Design review: a 75-residue minibinder against the flavin reductase RutF

The target was the NADH-FMN oxidoreductase RutF from Alicyclobacillus, a member of the flavin reductase family; the sequence used may be one domain of it. The structures were modelled and every change in binding was predicted; none of it was measured.

Target sequence: MEKVLDDTLFKRAMGSFVTGVTVLTTEVQGKVHAMTANAFSSLSLHPPLLLVCIHENAKMSELLAHGHPFCVNLLSQSQRELSGYFAGFSTTATFPAFSFLPFAHTQRLDGAICSVACQVEERVHSGDHVIVIGRVQEVVFPDEMTQPLVYFQGQYYDLQKLEN

Starting binder sequence: ETELERVLRSGDFEEALEAFERFKKENPGLSESEALKEFLEEFEEAAEGDEEFEKNYDRFEQFLYNYYFSFFPGV

Predicted complex (target, then binder):
Amino acid sequence: MEKVLDDTLFKRAMGSFVTGVTVLTTEVQGKVHAMTANAFSSLSLHPPLLLVCIHENAKMSELLAHGHPFCVNLLSQSQRELSGYFAGFSTTATFPAFSFLPFAHTQRLDGAICSVACQVEERVHSGDHVIVIGRVQEVVFPDEMTQPLVYFQGQYYDLQKLEN
Amino acid sequence: ETELERVLRSGDFEEALEAFERFKKENPGLSESEALKEFLEEFEEAAEGDEEFEKNYDRFEQFLYNYYFSFFPGV
């Protein structure tokens, strides 16, 4: 049975695409801003580009002006609570433990499986989002044995390698 | 002590969320984005000059923006 497209059906369809989870970080006037995002993709190898899609009304969209440094932090399995926290899903007064570390002219989130330092190269407004295209400057893998945080249909999963 | 000062002293995200939802109801002519900016301006003014309130204001600003405007498909 075909279903009429509405917000719920659209989100269910998009949520069927398994992703990792990112936290975007940037620093403005000595203050670090962070936001969970999973609308992330590689874009180009030559030059090395990635993109993230950010709601036009998000504070992060305002902060990521052309040329501004930011970091894409690919979350590890142990950072499930931080995913919810930086998405605004945690309503408790208790803050999860985390640290930001200096990295390439901005701050990275400690404990990520990989952190990718970028400068904003281009911004494309489309619908209710802005595509922020970042030029990759530097990458770090803080811990080679870390497993990624996996996200599917609004839930978190363990990654398990298929045998054979 | 005002409502906003009480919320700032509490540091409680649920109370901040409830206060903003009330502000939206009291200001139906504003878009959600416009309402959030005005609410946060009032919140920031209430926090001015108190170190703990300013710290909680920063946390509330991030929380509210991310709650309403983060993109998280499949939720």

The starting design was a small helical protein that met the target mostly through helix 4 and the loop after it. Along helix 4, the binder's Asp58 and Glu61 formed salt bridges with target Lys31, and Glu61 also paired with target Lys59. Gln62 and Asn66 hydrogen-bonded to the target's backbone, while Phe63 and Phe69 packed against its loops. In the tail, residues 70 to 75, Phe72 lay against target Thr36, Phe89 and Tyr151. Helix 2 added Phe13, against target Tyr85, Thr91 and Phe95. Each trial below mutated the incumbent, the best design up to that point.

1. Trial 1 combined F13V in helix 2 with S70W at the start of the tail. The double mutant was a far poorer predicted binder, so the starting design remained the incumbent. Phe13 had packed on target Tyr85, Thr91 and Phe95, and the Ser70 side chain had hydrogen-bonded to the backbone of target Ala87. With both changed, the model no longer placed the binder with confidence. Valine is smaller and lacks an aromatic ring, and tryptophan is much bulkier than serine; either change could have done the damage.

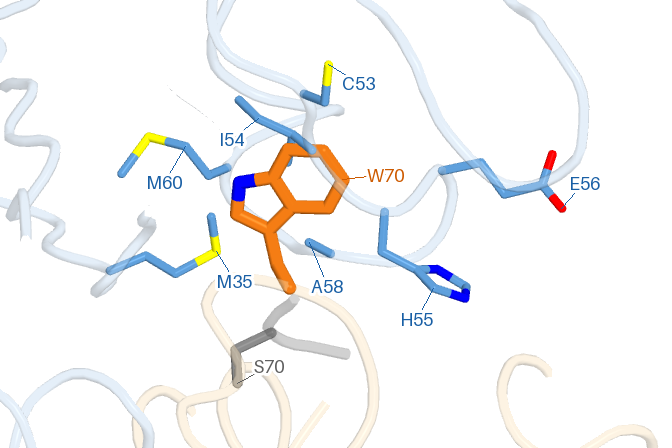
S70W, with the variant laid onto the earlier design's pose, near target Met35, Cys53, Ile54, His55, Glu56, Ala58 and Met60; the old side chain is gray, the new one orange and the target's residues blue. These views use one predicted model apiece and draw its polar contacts as dashes; only those that persist from model to model count as bonds in the text.

2. Trial 2 tested S70N alone. Predicted affinity was far lower, and the mutation was dropped. Serine's hydrogen bond to the backbone of target Ala87 had no reliable replacement, because the binder's placement again became uncertain. Asparagine is also polar, so polarity alone was evidently not enough; its larger size may have been the problem.

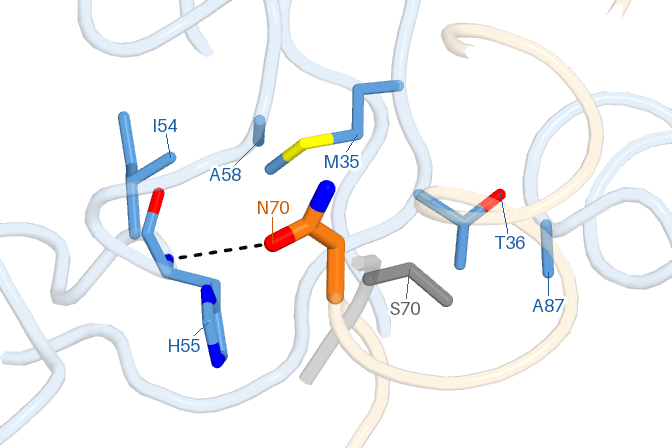
S70N, near target Met35, Thr36, Ile54, His55, Ala58 and Ala87.

3. Trial 3 paired Y67A, on helix 4, with G74S, near the end of the tail. This was a better predicted binder than the starting design and became the incumbent. Tyr67 had only grazed target Ala87 and Gly88, whereas Ala67 packed on Gly88. At position 74, glycine's backbone hydrogen bonds with target Lys11 and Gly154 gave way to light contacts by serine with Met14, Gly15, Tyr151 and Gly154. The smaller side chain at 67 may have allowed a closer fit, but the trial did not separate the two mutations.

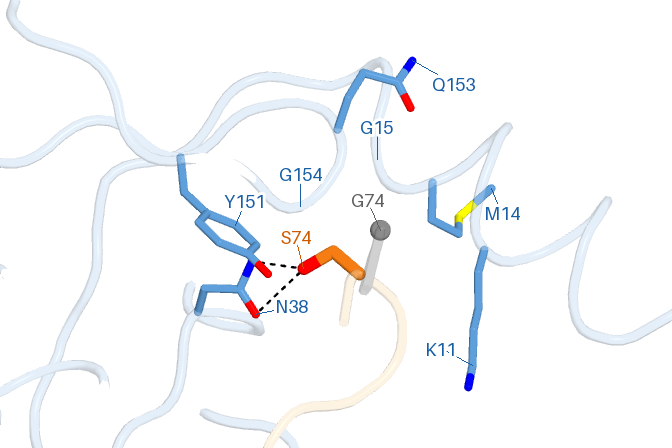
G74S, near target Lys11, Met14, Gly15, Asn38, Tyr151, Gln153 and Gly154.

4. Trial 4 made the single mutation L8A in helix 1. The result was a far poorer predicted binder, and the incumbent stayed. Leu8 had no steady contact with the target, so no lost contact explains the drop. A likelier reason is that this greasy side chain helped hold the binder's own fold together. The variant had no confidently modelled position on the target.

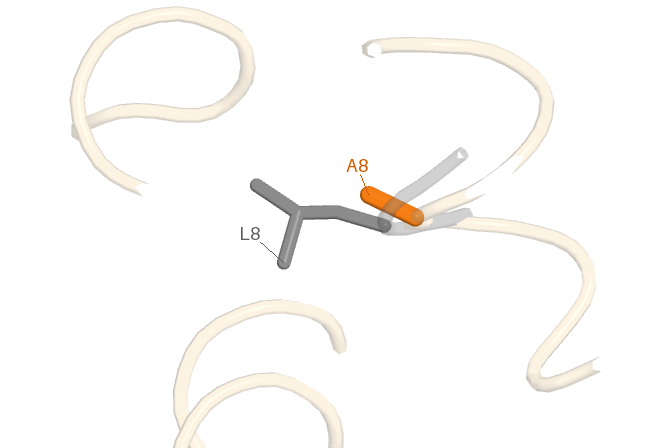
L8A, with no target residue close enough to be drawn.

5. Trial 5 placed a serine in the loop before helix 2, as G11S. Predicted affinity was lower, and the incumbent was kept. Gly11 had only brushed target Phe95, and Ser11 only brushed target Ala93. Elsewhere, the binder's Pro73 gained packing on target Lys11, while Phe63 lost its packing on target Thr91. That lost contact may have contributed, but the contacts do not settle the matter.

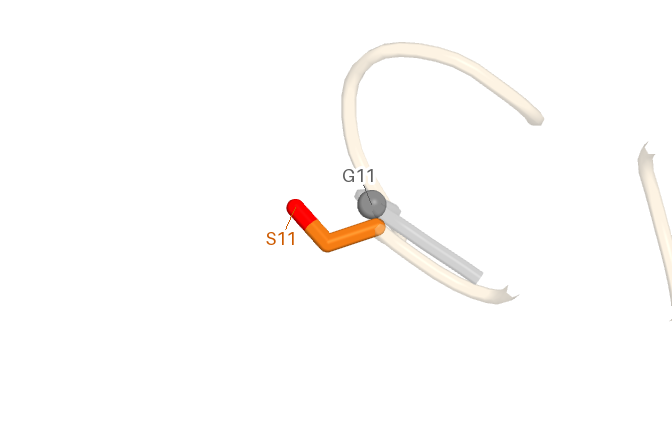
G11S, with no target residue close enough to be drawn.

6. Trial 6 changed the last two residues together, S74Q and V75Q. The pair made a poorer predicted binder, so neither mutation was carried forward. Ser74's light contacts with target Met14, Gly15, Tyr151 and Gly154 shrank to a slight touch by Gln74 on Lys11. Gln75 did gain packing on target Phe89, where Val75 had made no steady contact. Both Phe13 and Phe63 of the binder lost their packing on target Thr91, a hydrophobic loss that may have outweighed the gain.

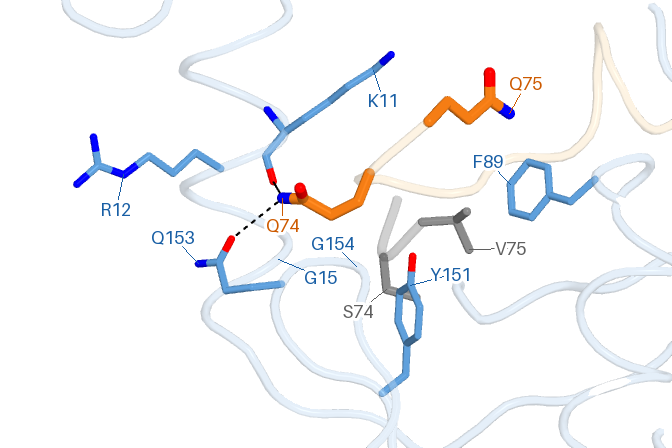
S74Q and V75Q, with the old binder laid onto the new pose, near target Lys11, Arg12, Gly15, Phe89, Tyr151, Gln153 and Gly154.

7. Trial 7 joined E14L in helix 2 to F69V at the end of helix 4. Predicted affinity fell far below the incumbent's, and the incumbent was retained. Glu14 had merely touched target Thr91, but Phe69 had packed on target His55, Asn57 and Ala58. Neither new side chain had a trustworthy modelled position. Valine's smaller surface at 69 is a plausible cause, though the leucine at 14 cannot be excluded.

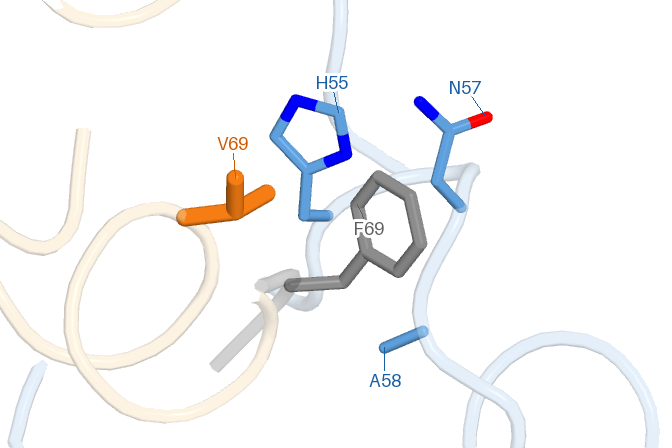
F69V, near target His55, Asn57 and Ala58.

8. Trial 8 replaced an aromatic residue on helix 4 with an acid, Y65E. It was a far poorer predicted binder and was set aside. Tyr65 had packed on target Lys59. A negative charge beside a lysine might look attractive, yet the model found no dependable pose for the variant. Glutamate lacks tyrosine's broad ring, and that loss may have mattered more than the added charge.

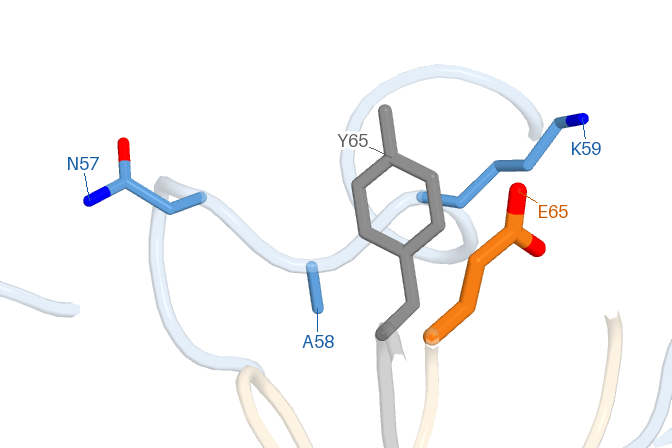
Y65E, near target Asn57, Ala58 and Lys59.

9. Trial 9 returned to the start of the tail with S70Y. Predicted affinity was again far lower, leaving the incumbent in place. Ser70 now packed on target Met35 as well as hydrogen-bonding to the backbone of Ala87. Tyrosine carries a hydroxyl group too, but it is far larger, and the binder could not be placed with confidence. Size is the probable obstacle.

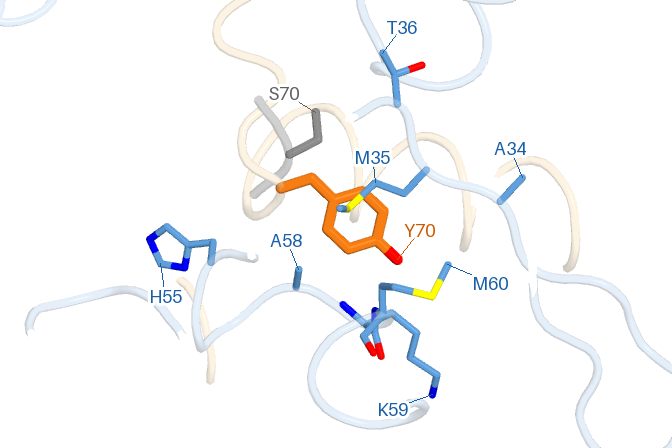
S70Y, with the variant laid onto the earlier design's pose, near target Ala34, Met35, Thr36, His55, Ala58, Lys59 and Met60.

10. Trial 10 mutated the next tail residue, F71S. The variant was a better predicted binder and became the new incumbent. Phe71 had packed on target Thr36, Asn38, Ala87, Phe89 and Tyr151; Ser71 instead used its side chain to hydrogen-bond to the backbone of His55. The neighboring Phe72 gained packing on target Ala37 and Tyr156, while Ser70 lost its packing on Met35. Perhaps removing one bulky ring let the other make fuller use of the surface.

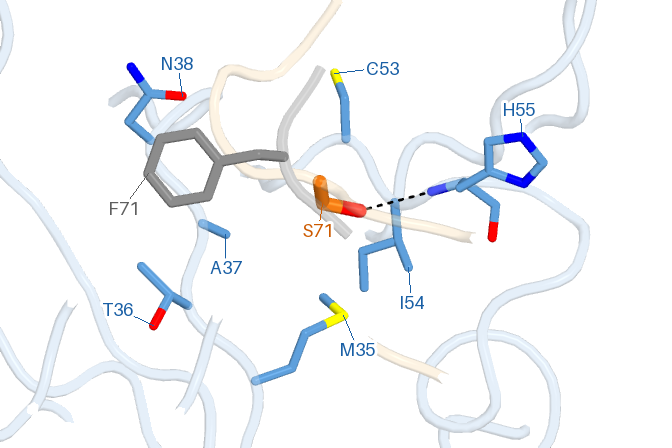
F71S, near target Met35, Thr36, Ala37, Asn38, Cys53, Ile54 and His55.

11. Trial 11 combined F72N and V75L, both in the tail. This was a far poorer predicted binder, and the incumbent held. Phe72 had packed across target Val21, Thr36, Ala37, Asn38, Phe89, Tyr151 and Tyr156; Asn72 kept only a hydrogen bond to Asn38. Val75 had packed on Phe10 and Met14, whereas Leu75 made a backbone hydrogen bond to Lys11. Swapping a large aromatic for a small polar group probably cost much of the hydrophobic contact, although V75L may also have contributed.

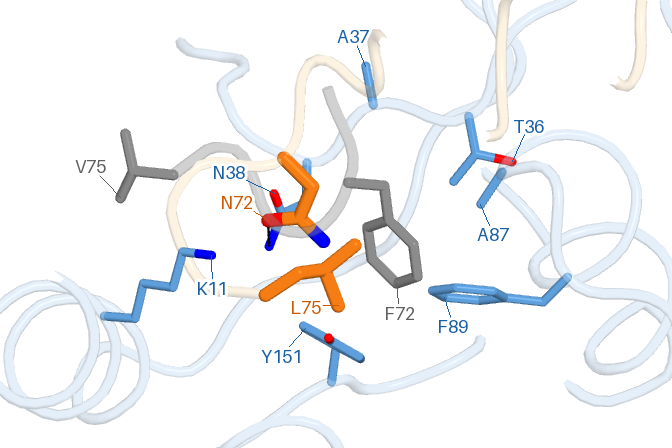
F72N and V75L, near target Lys11, Thr36, Ala37, Asn38, Ala87, Phe89 and Tyr151.

12. Trial 12 made two conservative mutations, L17M in helix 2 and R59K in helix 4. Predicted affinity was essentially unchanged, and the incumbent was not replaced. Neither Leu17 nor Met17 had steady contact with the target. Arg59 and Lys59 of the binder both packed on target Phe95, in keeping with their shared length and positive charge.

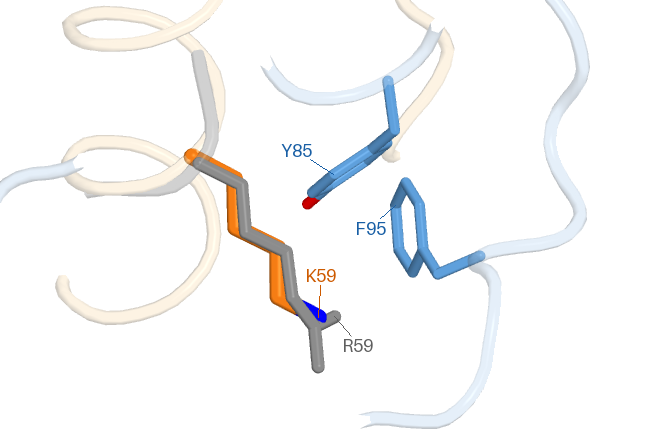
R59K, near target Tyr85 and Phe95.

13. Trial 13 revisited the end of the tail with S74R and V75Q. Together they gave a higher predicted affinity, and the double mutant became the incumbent. Ser74 had made backbone hydrogen bonds to target Asn38 and His129 and packed on Ala39. The Arg74 side chain instead hydrogen-bonded to the backbone of Gly88 and packed on Phe89. Gln75 merely touched Gln153 and Gly154, giving up valine's packing on Phe10 and Met14. Nearby, Ser71 switched its hydrogen bond from the backbone of His55 to His129, and Pro73 gained packing on Tyr151. Arginine's length and polarity may explain its dual role, but the gain belongs to the pair.

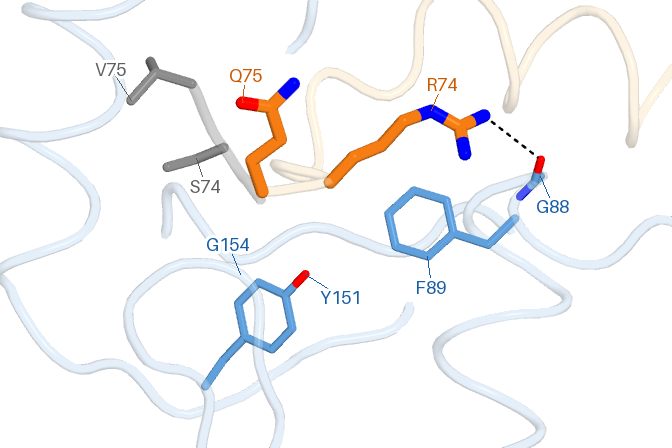
S74R and V75Q, with the old binder laid onto the new pose, near target Gly88, Phe89, Tyr151 and Gly154.

14. Trial 14 tested E14Q in helix 2 with S31T in the loop before helix 3. The predictions showed no meaningful difference, and the incumbent stayed. Residue 14 only touched target Thr91, as either glutamate or glutamine, and residue 31 had no steady target contact in either form. With so little contact at stake, a flat result is unsurprising.

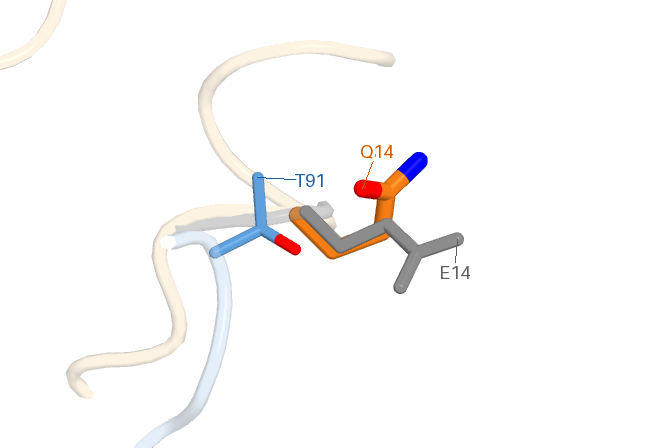
E14Q, near target Thr91.

15. Trial 15 trimmed the tail's main aromatic residue, F72V. It was a poorer predicted binder, and phenylalanine was kept. Val72 still packed on target Thr36, Ala37, Phe89 and Tyr151 but lost Val21 and Asn38. Pro73 also lost its packing on Tyr151, and Ser70 its packing on Met35. Tyr65 did gain packing on Ala58, and Ser71 moved its hydrogen bond from His129 back to the backbone of His55. Valine is hydrophobic but smaller, so reduced coverage is a reasonable explanation.

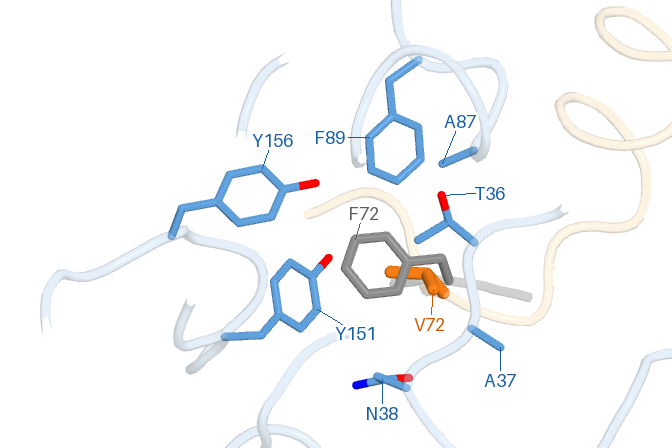
F72V, near target Thr36, Ala37, Asn38, Ala87, Phe89, Tyr151 and Tyr156.

16. Trial 16 reversed a charge on helix 3, E44K. Predicted affinity was about the same, so the incumbent was unchanged. Neither glutamate nor lysine made steady contact with the target, which fits the lack of effect.

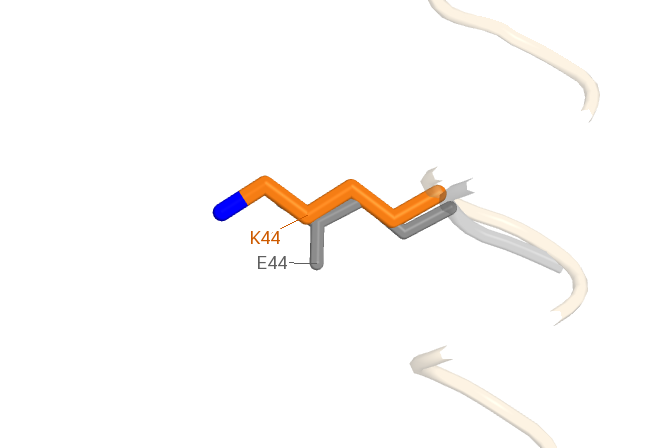
E44K, with no target residue close enough to be drawn.

17. Trial 17 coupled E14L in helix 2 with Q62D in helix 4. The outcome was a poorer predicted binder, and both mutations were discarded. Gln62's side chain had hydrogen-bonded to the backbone of target Ala34 and packed on Phe86; the shorter Asp62 hydrogen-bonded to His33 instead. Leu14 still only touched Thr91, while Phe13 lost its packing there. The exchange at 62 may have been unfavorable, but E14L shares the uncertainty.

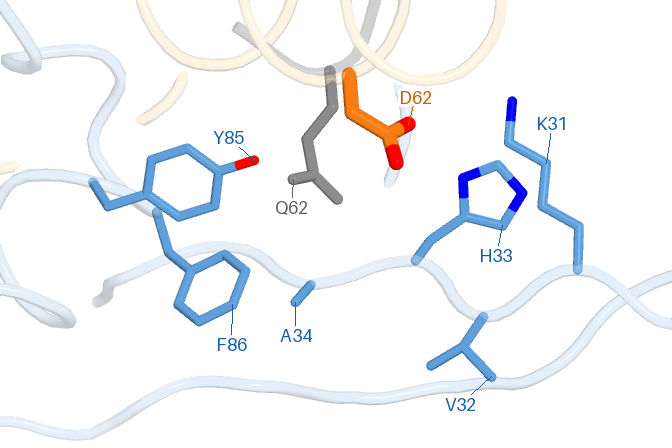
Q62D, near target Lys31, Val32, His33, Ala34, Tyr85 and Phe86.

18. Trial 18 joined Q62G in helix 4 to R74K in the tail. Predicted affinity was far lower, and the incumbent remained. Gly62 had no steady target contact, so the hydrogen bond to Ala34 and the packing on Phe86 both disappeared. Lys74 still packed on Phe89 but lost arginine's hydrogen bond to the backbone of Gly88. Removing glutamine's whole side chain was probably costly, though the share due to each mutation is unknown.

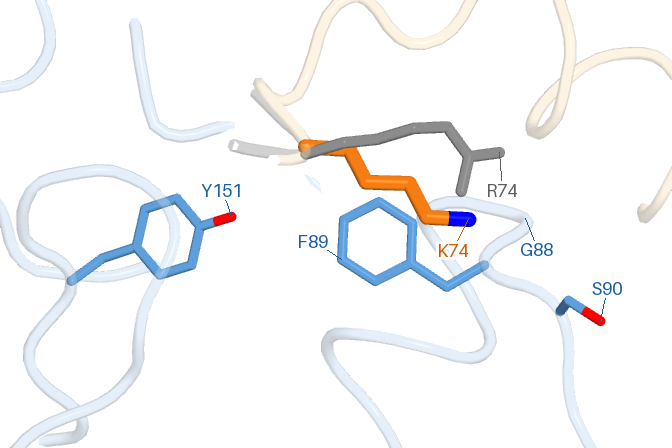
R74K, near target Gly88, Phe89, Ser90 and Tyr151.

The best design overall was the one from trial 13, carrying Y67A, F71S, G74R and V75Q relative to the start. It was a far better predicted binder than the starting design, with a confidently modelled interface.

Final binder sequence: ETELERVLRSGDFEEALEAFERFKKENPGLSESEALKEFLEEFEEAAEGDEEFEKNYDRFEQFLYNAYFSSFPRQ

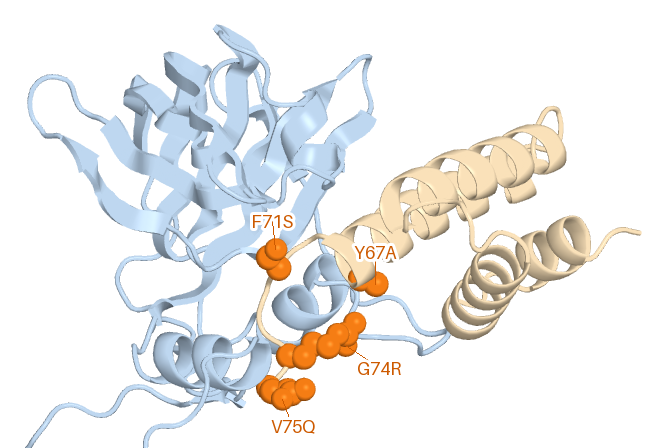
The whole final complex, with the target in pale blue, the binder in pale orange and the side chains that differ from the start as orange spheres.

What this target wants from a binder, as far as the predictions show, is a helix and tail that combine well-placed aromatics with small or polar residues. Position 72 favors phenylalanine against the surface around target Thr36, Ala37, Phe89 and Tyr151: valine alone was poorer, and asparagine, tested with V75L, was far poorer. Position 65 favors tyrosine beside target Lys59, and glutamate there should be avoided despite its opposite charge. Phe13 and Phe69 also make broad contacts and are sensible to keep, though their valine replacements were tested only alongside other mutations.

Position 70 favors serine. Asparagine and tyrosine each failed alone in the predictions, and tryptophan failed alongside F13V, so larger side chains are best avoided. Position 71 favors serine over phenylalanine. At 62, glutamine reaches the backbone of target Ala34 and packs on Phe86; aspartate and glycine both came with poorer predictions, but always with a partner mutation. At 59, either arginine or lysine appears suitable against target Phe95.

At the end of the tail, arginine at 74 with glutamine at 75 was favored, while glutamine at both positions was not, although that pair was tested in an earlier incumbent. Alanine at 67 is supported only together with G74S. Away from the interface, Leu8 should stay despite lacking target contact, and Gly11 is better left alone. The mutations L17M, S31T and E44K, like E14Q, offered no predicted gain, so effort is better spent on helix 4 and the tail.